# A helical minibinder against an AsnC family transcriptional regulator

The site on this target, an AsnC family transcriptional regulator from Paracoccaceae, poses a problem of mixed chemistry. A helix exposes acidic side chains among alanine, leucine and tyrosine, and the adjoining loop adds a glutamate and a histidine. A binder has to cover the nonpolar surface while providing for charged groups that would otherwise be comfortable in water.

Target sequence: MTICVFIQIRCKPGTTYKVAEDIALREIHSELYSTSGEYDLLMKLYIPSGEDVGKFINEHLLTIPDIERSVTTMTFKAF

Starting binder, 71 residues: SPRAERLVRDIVEYIGVPEREARALVYSAVRRGNERLLRVLRKAAEEARRHGAAELGRRVVRRVAERAAAQ

Modelled complex:
């Protein structure tokens, strides 16, 4: 069983495509979009429900260069 | 291989990489048994097909090709 998580990612200026490439090469995302506003990317991903979401993010996402900030939104149910 | 041929076609049609380059990349990964790379390429092609993410797909293909050339 997995949970659906959304993550907004802010990248250093000029690095958004490189960060997106790194996410794809690490096979992290289910869906990935560039966005307007304070953040540069919106990512949807699935994490096994027994996993520590914070640990997964720290080990697999935040080790990517040029990520300045991330905000995680966990979901409980899809309608 | 039918799966490899489908992936080549999807990369050409939806990502927009020339056929010779796409074929060389896919079959090199197949020959080396690099299943991770094939998964990455399949995902990029699928996203290009479903969402029009051709530019990210081209960047992913370039990164994969550059890594292969560095070997």
């Amino acid at each position: 069983m997995t949970i659906c998580v959304f993550i907004q990612i802010r990248c250093k200026p000029g690095t958004t495509y490189k960060v997106a490439e790194d996410i794809a090469l690490r096979e992290i995302h289910s869906e990935l979009y560039s966005t307007s506003g304070e953040y540069d990317l919106l990512m949807k991903l699935y994490i096994p429900s027994g996993e520590d979401v914070g640990k997964f993010i720290n080990e697999h996402l935040l080790t990517i260069p040029d990520i300045e900030r991330s905000v995680t939104t966990m979901t409980f149910k899809a309608f | 291989s039918p799966r490899a041929e489908r992936l080549v076609r999807d990369i050409v049609e939806y990502i927009g990489v020339p056929e010779r380059e796409a074929r060389a990349l896919v079959y090199s990964a197949v020959r080396r048994g690099n299943e991770r790379l094939l998964r990455v390429l399949r995902k990029a092609a699928e996203e290009a097909r479903r969402h029009g993410a051709a530019e990210l797909g081209r960047r992913v293909v370039r990164r994969v090709a550059e890594r292969a050339a560095a070997q």

The binder approaches with two helices. Helix 3 runs along the target's L25, E27, H29 and S30, while helix 4 lies against the target's helix from Y17 to L25. Each trial makes substitutions in the parent sequence, meaning the best design so far, and is compared with it. Every structure and every reported effect on binding is a computational prediction, not an experimental measurement.

## Helix 3 at the target's E27

Trial 1 combines R39K and V40H. In the starting binder, R39 lies against the target's E27 and forms a salt bridge with it, while V40 rests on the target's L25 and E27. The variant ranks far worse, and the model cannot place it reliably on the target. Lysine keeps the charge but has less reach and fewer hydrogen-bonding options, and histidine puts a polar ring where a small hydrophobic group sat. Either could be responsible.

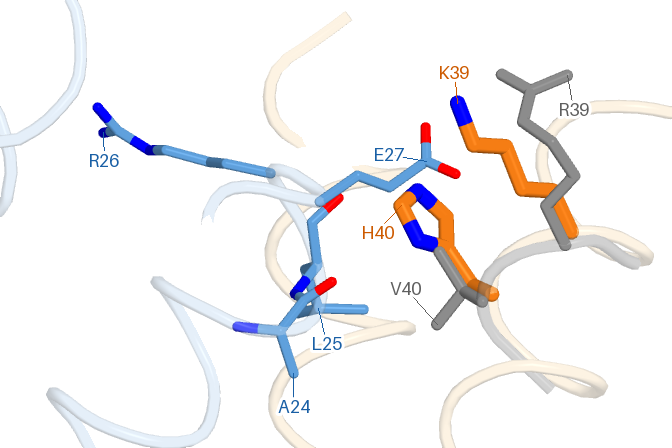
R39K and V40H are overlaid on the parent's pose near the target's L25 and E27, with old side chains in gray, new ones in orange and target residues in blue. These views use one predicted model apiece and draw its polar contacts as dashes; the text follows the consensus of the predictions, so the two can differ.

Trial 2 changes the binder's salt-bridging partner for E27 on its own, with R39F. Predicted affinity decreases sharply, and no dependable binding geometry emerges. Phenylalanine offers plenty of surface but cannot compensate a carboxylate, which suggests that the charge pairing matters here.

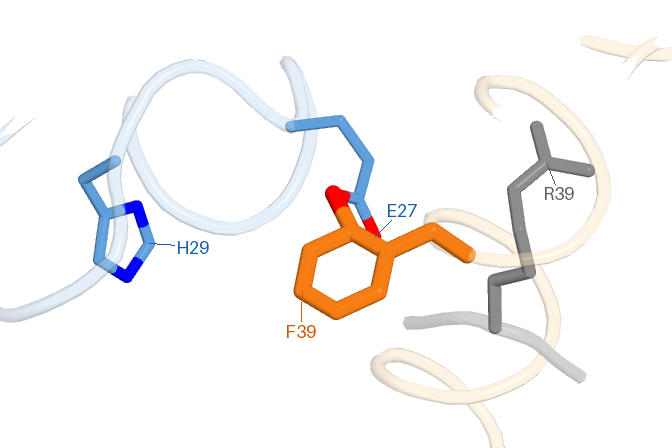
R39F is shown with the target's E27 and H29.

## The contacts with the target's helix and loop

Trial 3 makes R59L in helix 4, where the arginine lies against the target's Y17 and E21 and forms a salt bridge with E21. The modelled interaction gets much weaker, leaving the binder's placement uncertain. Arginine can lay its long side chain beside a tyrosine while its tip pairs with an acid. Leucine could supply only the nonpolar part, which is probably insufficient.

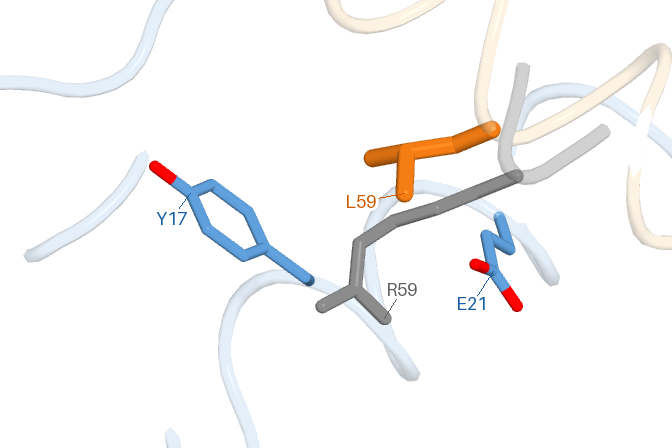
R59L is shown with the target's Y17 and E21.

In trial 4, E47M replaces a helix 3 glutamate that touches the target's H29 and hydrogen-bonds to it. This variant ranks far below the parent and has no trustworthy docked structure. Methionine is similarly long and flexible but a poor hydrogen-bond partner, so losing the polar link to the histidine is a likely cause.

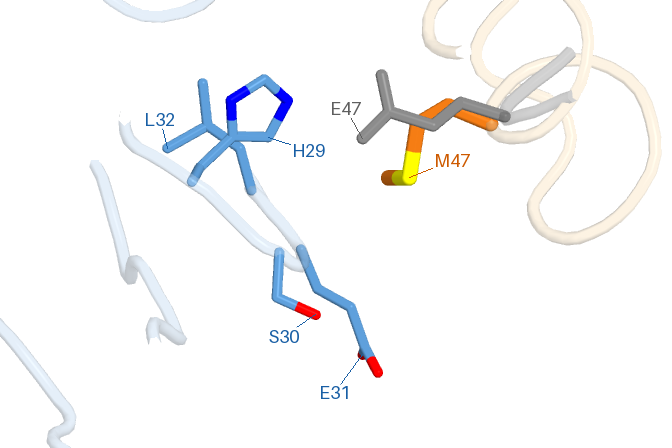
E47M is shown beside the target's H29, S30, E31 and L32.

Trial 5 introduces L56F at a helix 4 position that rests against the target's A20 and E21. The binder is predicted to bind more tightly, and F56 joins the parent sequence. The phenylalanine contacts the same residues as the leucine did. Because alanine's side chain is so small, there may be room over A20 that a broad, flat ring fills more completely.

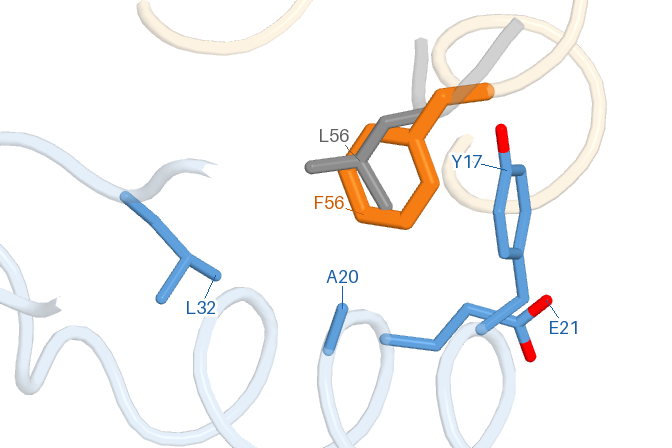
L56F is shown with the target's Y17, A20, E21 and L32.

Trial 6 returns to the binder arginine that touches Y17 and pairs with E21, this time with R59Y. Predicted affinity falls steeply, and the model again fails to settle on a placement. Tyrosine could in principle stack with Y17 and donate a hydrogen bond, but it is neutral and its ring is rigid. Together with the leucine result, this points to a need for positive charge on a flexible side chain.

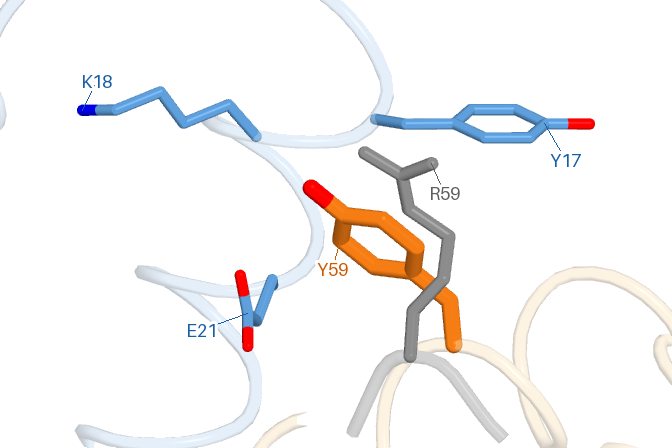
R59Y is shown with the target's Y17, K18 and E21.

Trial 7 makes V40W, enlarging the binder residue that sits against the target's L25 and E27. The design ranks much worse, with no reliable arrangement of the two chains. A plausible explanation is that helix 3 passes too close to the target to accommodate an indole. Crowding would also fit the earlier variant containing H40, although that one carried a second substitution.

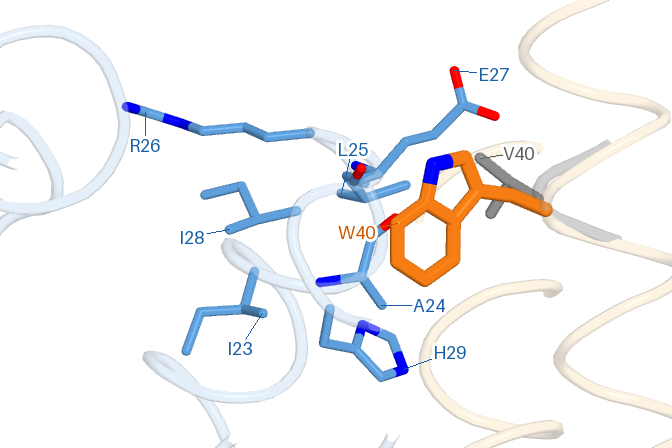
V40W is overlaid on the parent's pose beside target residues I23 through H29.

## Helix 4 and the neighboring end of helix 3

In trial 8, G57S alters a helix 4 glycine that makes no persistent contact with the target. The modelled interaction becomes far weaker. Serine makes no persistent contact either, so the interface does not explain the result. One possibility is that the binder's own helices fit together closely here and leave no space for a side chain.

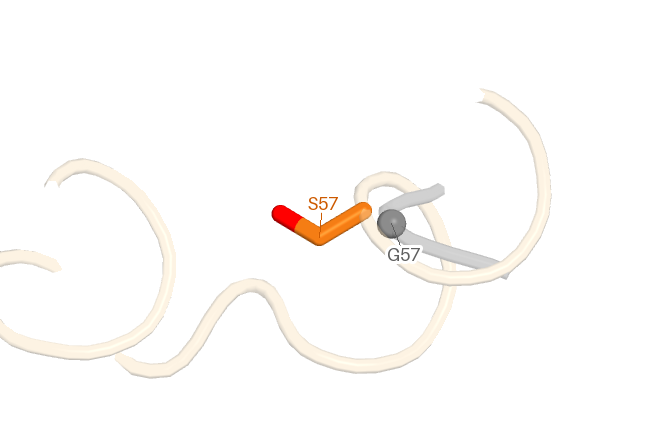
G57S is shown, with no target residue near enough to be drawn.

Trial 9 pairs F56Y with R63A. The binder's F56 covers the target's A20 and E21, while R63 lies against E21 and L25 and forms salt bridges with E21 and D22. The variant is predicted to bind much more weakly. Y56 stays against A20 and gains a hydrogen bond to its backbone, but loses contact with E21, and A63 touches only L25. The lost salt bridges are a reasonable suspect, though the tyrosine may contribute too. A new hydrogen bond does not guarantee a better interface overall.

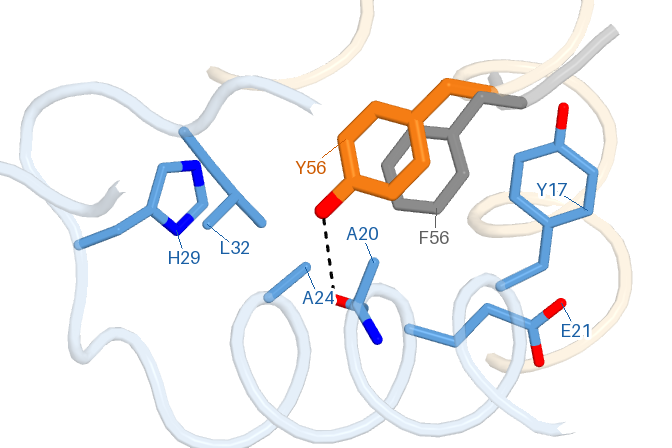
F56Y is shown with nearby target residues, including Y17, A20, E21 and A24.

Trial 10 tests H51V in helix 3, where the histidine only grazes the target's Y33. The variant ranks far worse, and its position on the target becomes uncertain. So faint a contact hardly accounts for this. Valine is branched close to the backbone and is not a favorable helix former, so it may disturb the binder's local structure.

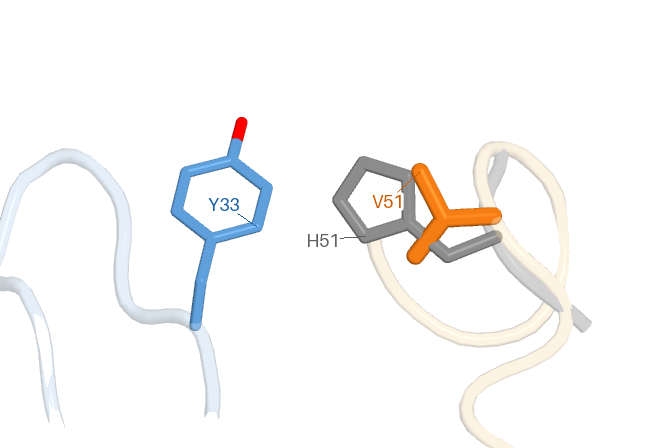
H51V is overlaid on the parent's pose near the target's Y33.

## The far end of helix 4 and the supporting helices

Trial 11 combines R63K and R67S. The binder's R63 bridges to the target's E21 and D22 and touches L25, which R67 also contacts. Predicted affinity decreases, though less drastically than in the preceding trial. K63 retains the arginine's contacts, including the salt bridges, whereas S67 has no lasting contact with the target. Keeping the positive charge may limit the damage, but the remaining cost could come from either lysine's different geometry or the serine.

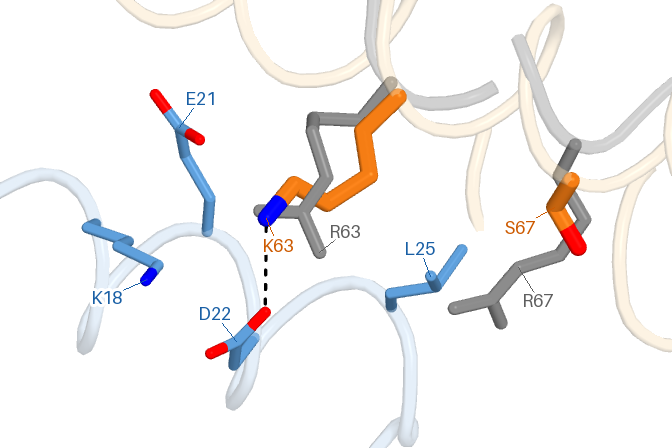
R63K and R67S are shown with the target's K18, E21, D22 and L25.

Trial 12 makes A29L in the binder's helix 2, at a position with no regular target contact. The modelled interaction gets stronger, and L29 is carried forward alongside F56. The leucine also stays out of the interface, so contacts do not explain the gain. It might fill space within the binder and steady the helices that face the target.

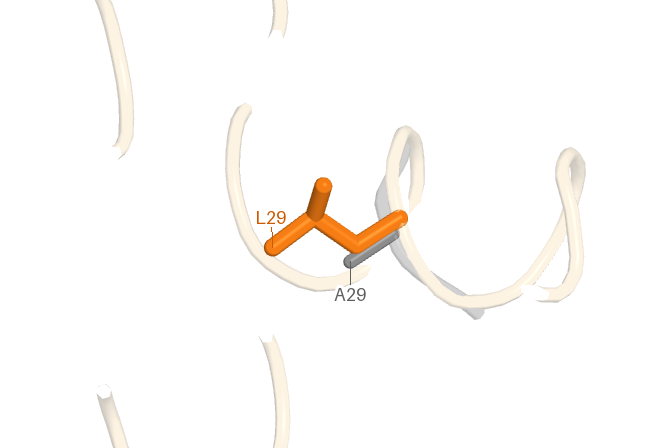
The binder's A29L is shown, with no target residue close enough to appear.

In trial 13, R3Q changes the binder's helix 1 and A53T changes a loop, neither at a residue that consistently touches the target. The ranking is essentially unchanged, and the parent is retained. Both new residues also remain clear of the interface, consistent with these positions tolerating modest changes.

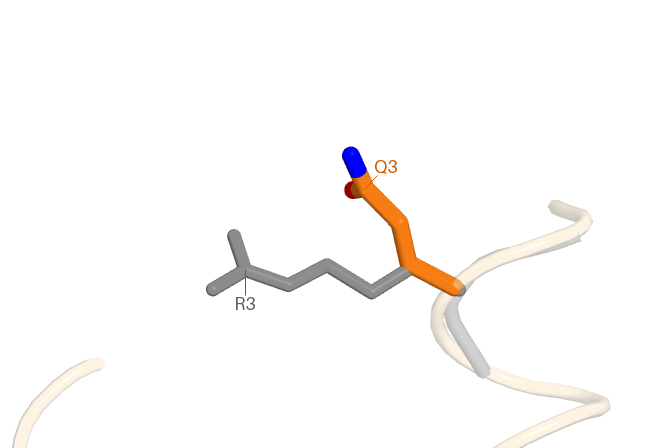
R3Q is shown, with no target residue in drawing range.

Trial 14 makes R63I alone, replacing the binder arginine that lies against E21 and L25 and pairs with E21 and D22. The design is predicted to bind far more weakly. Isoleucine still touches E21 and L25, but the salt bridges are gone. This suggests that covering the surface is not enough, in agreement with the large loss in the A63 variant and the smaller one in the K63 variant.

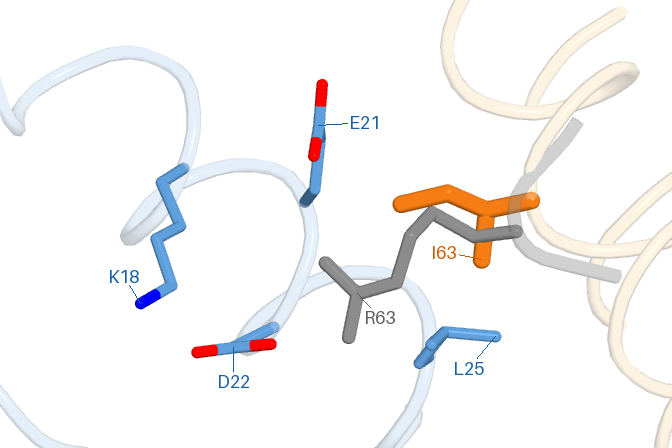
R63I is shown with the target's K18, E21, D22 and L25.

Trial 15 combines R39V and R67M. The binder's R39 forms the salt bridge to the target's E27, and in the current parent R67 only brushes L25. The modelled interaction weakens greatly. V39 touches E27 without pairing with its charge, and M67 settles against L25. Elsewhere, the binder's K43 no longer rests against the target's S30, E47 loses its hydrogen bond to H29, and R63 loses its packing against E21. These scattered losses suggest a shift of the whole binder. The missing salt bridge is a likely cause given R39F, although M67 is not tested separately.

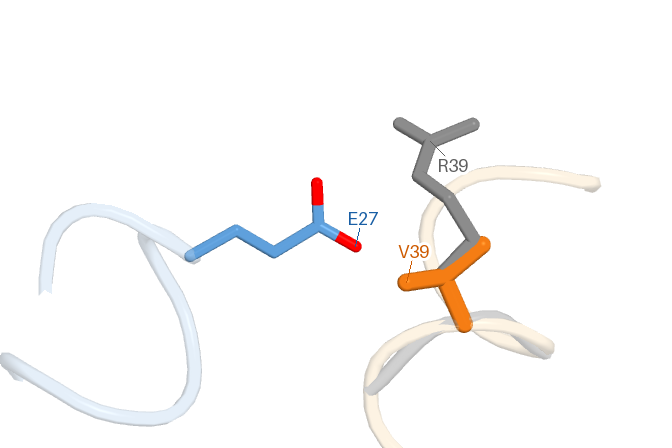
R39V is shown with the target's E27.

Trial 16 brings together A24S, at a position in the binder's helix 2 with no sustained target contact, and R67E, at the residue that brushes the target's L25. Predicted affinity increases, and both substitutions are kept. S24 remains off the interface and E67 still only skims L25, so the contacts offer no clear explanation. A glutamate might ease repulsion within the arginine-rich helix 4, but the gain cannot be assigned to either substitution.

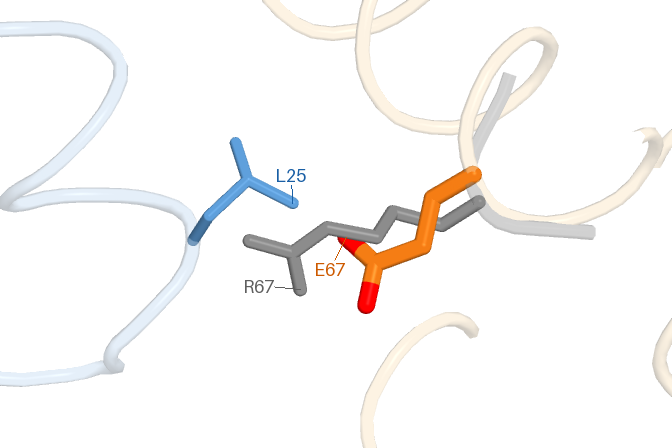
R67E is shown with the target's L25.

## The assembled interface

The best design carries A24S, A29L, L56F and R67E. It ranks far better than the starting binder, and its interface is predicted with confidence.

Final sequence: SPRAERLVRDIVEYIGVPEREARSLVYSLVRRGNERLLRVLRKAAEEARRHGAAEFGRRVVRRVAEEAAAQ

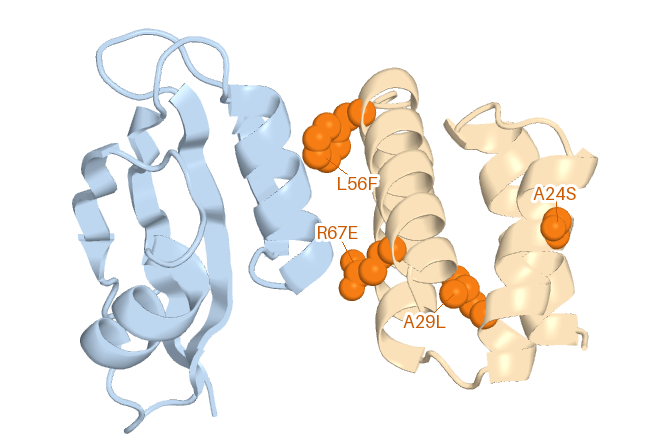
The final complex is shown with the target in pale blue, the binder in pale orange and the side chains that differ from the start as orange spheres.

The predictions favor long, positively charged side chains facing the target's acids: binder R39 at E27, R59 at E21 beside Y17, and R63 at E21 and D22. R63 is favored even though the final model puts it near the like charge of the target's K18. They also favor a hydrogen-bonding partner for the target's H29, supplied by binder E47. The binder's R36 and K43 hydrogen-bond to the backbone of the target's L25 and S30, respectively, though neither is varied here.

Among the nonpolar contacts, the models prefer phenylalanine to leucine at binder position 56, over the target's A20, and a compact valine at position 40, against L25 and E27. Position 67 does not appear to need a positive charge, and leucine at binder position 29 helps without touching the target. The changes to avoid, on these predictions, are neutral replacements for the salt-bridging arginines, methionine at 47 and a bulky ring at 40. The binder's G57 and H51 also deserve caution, since substitutions there rank far worse despite little or no contact with the target.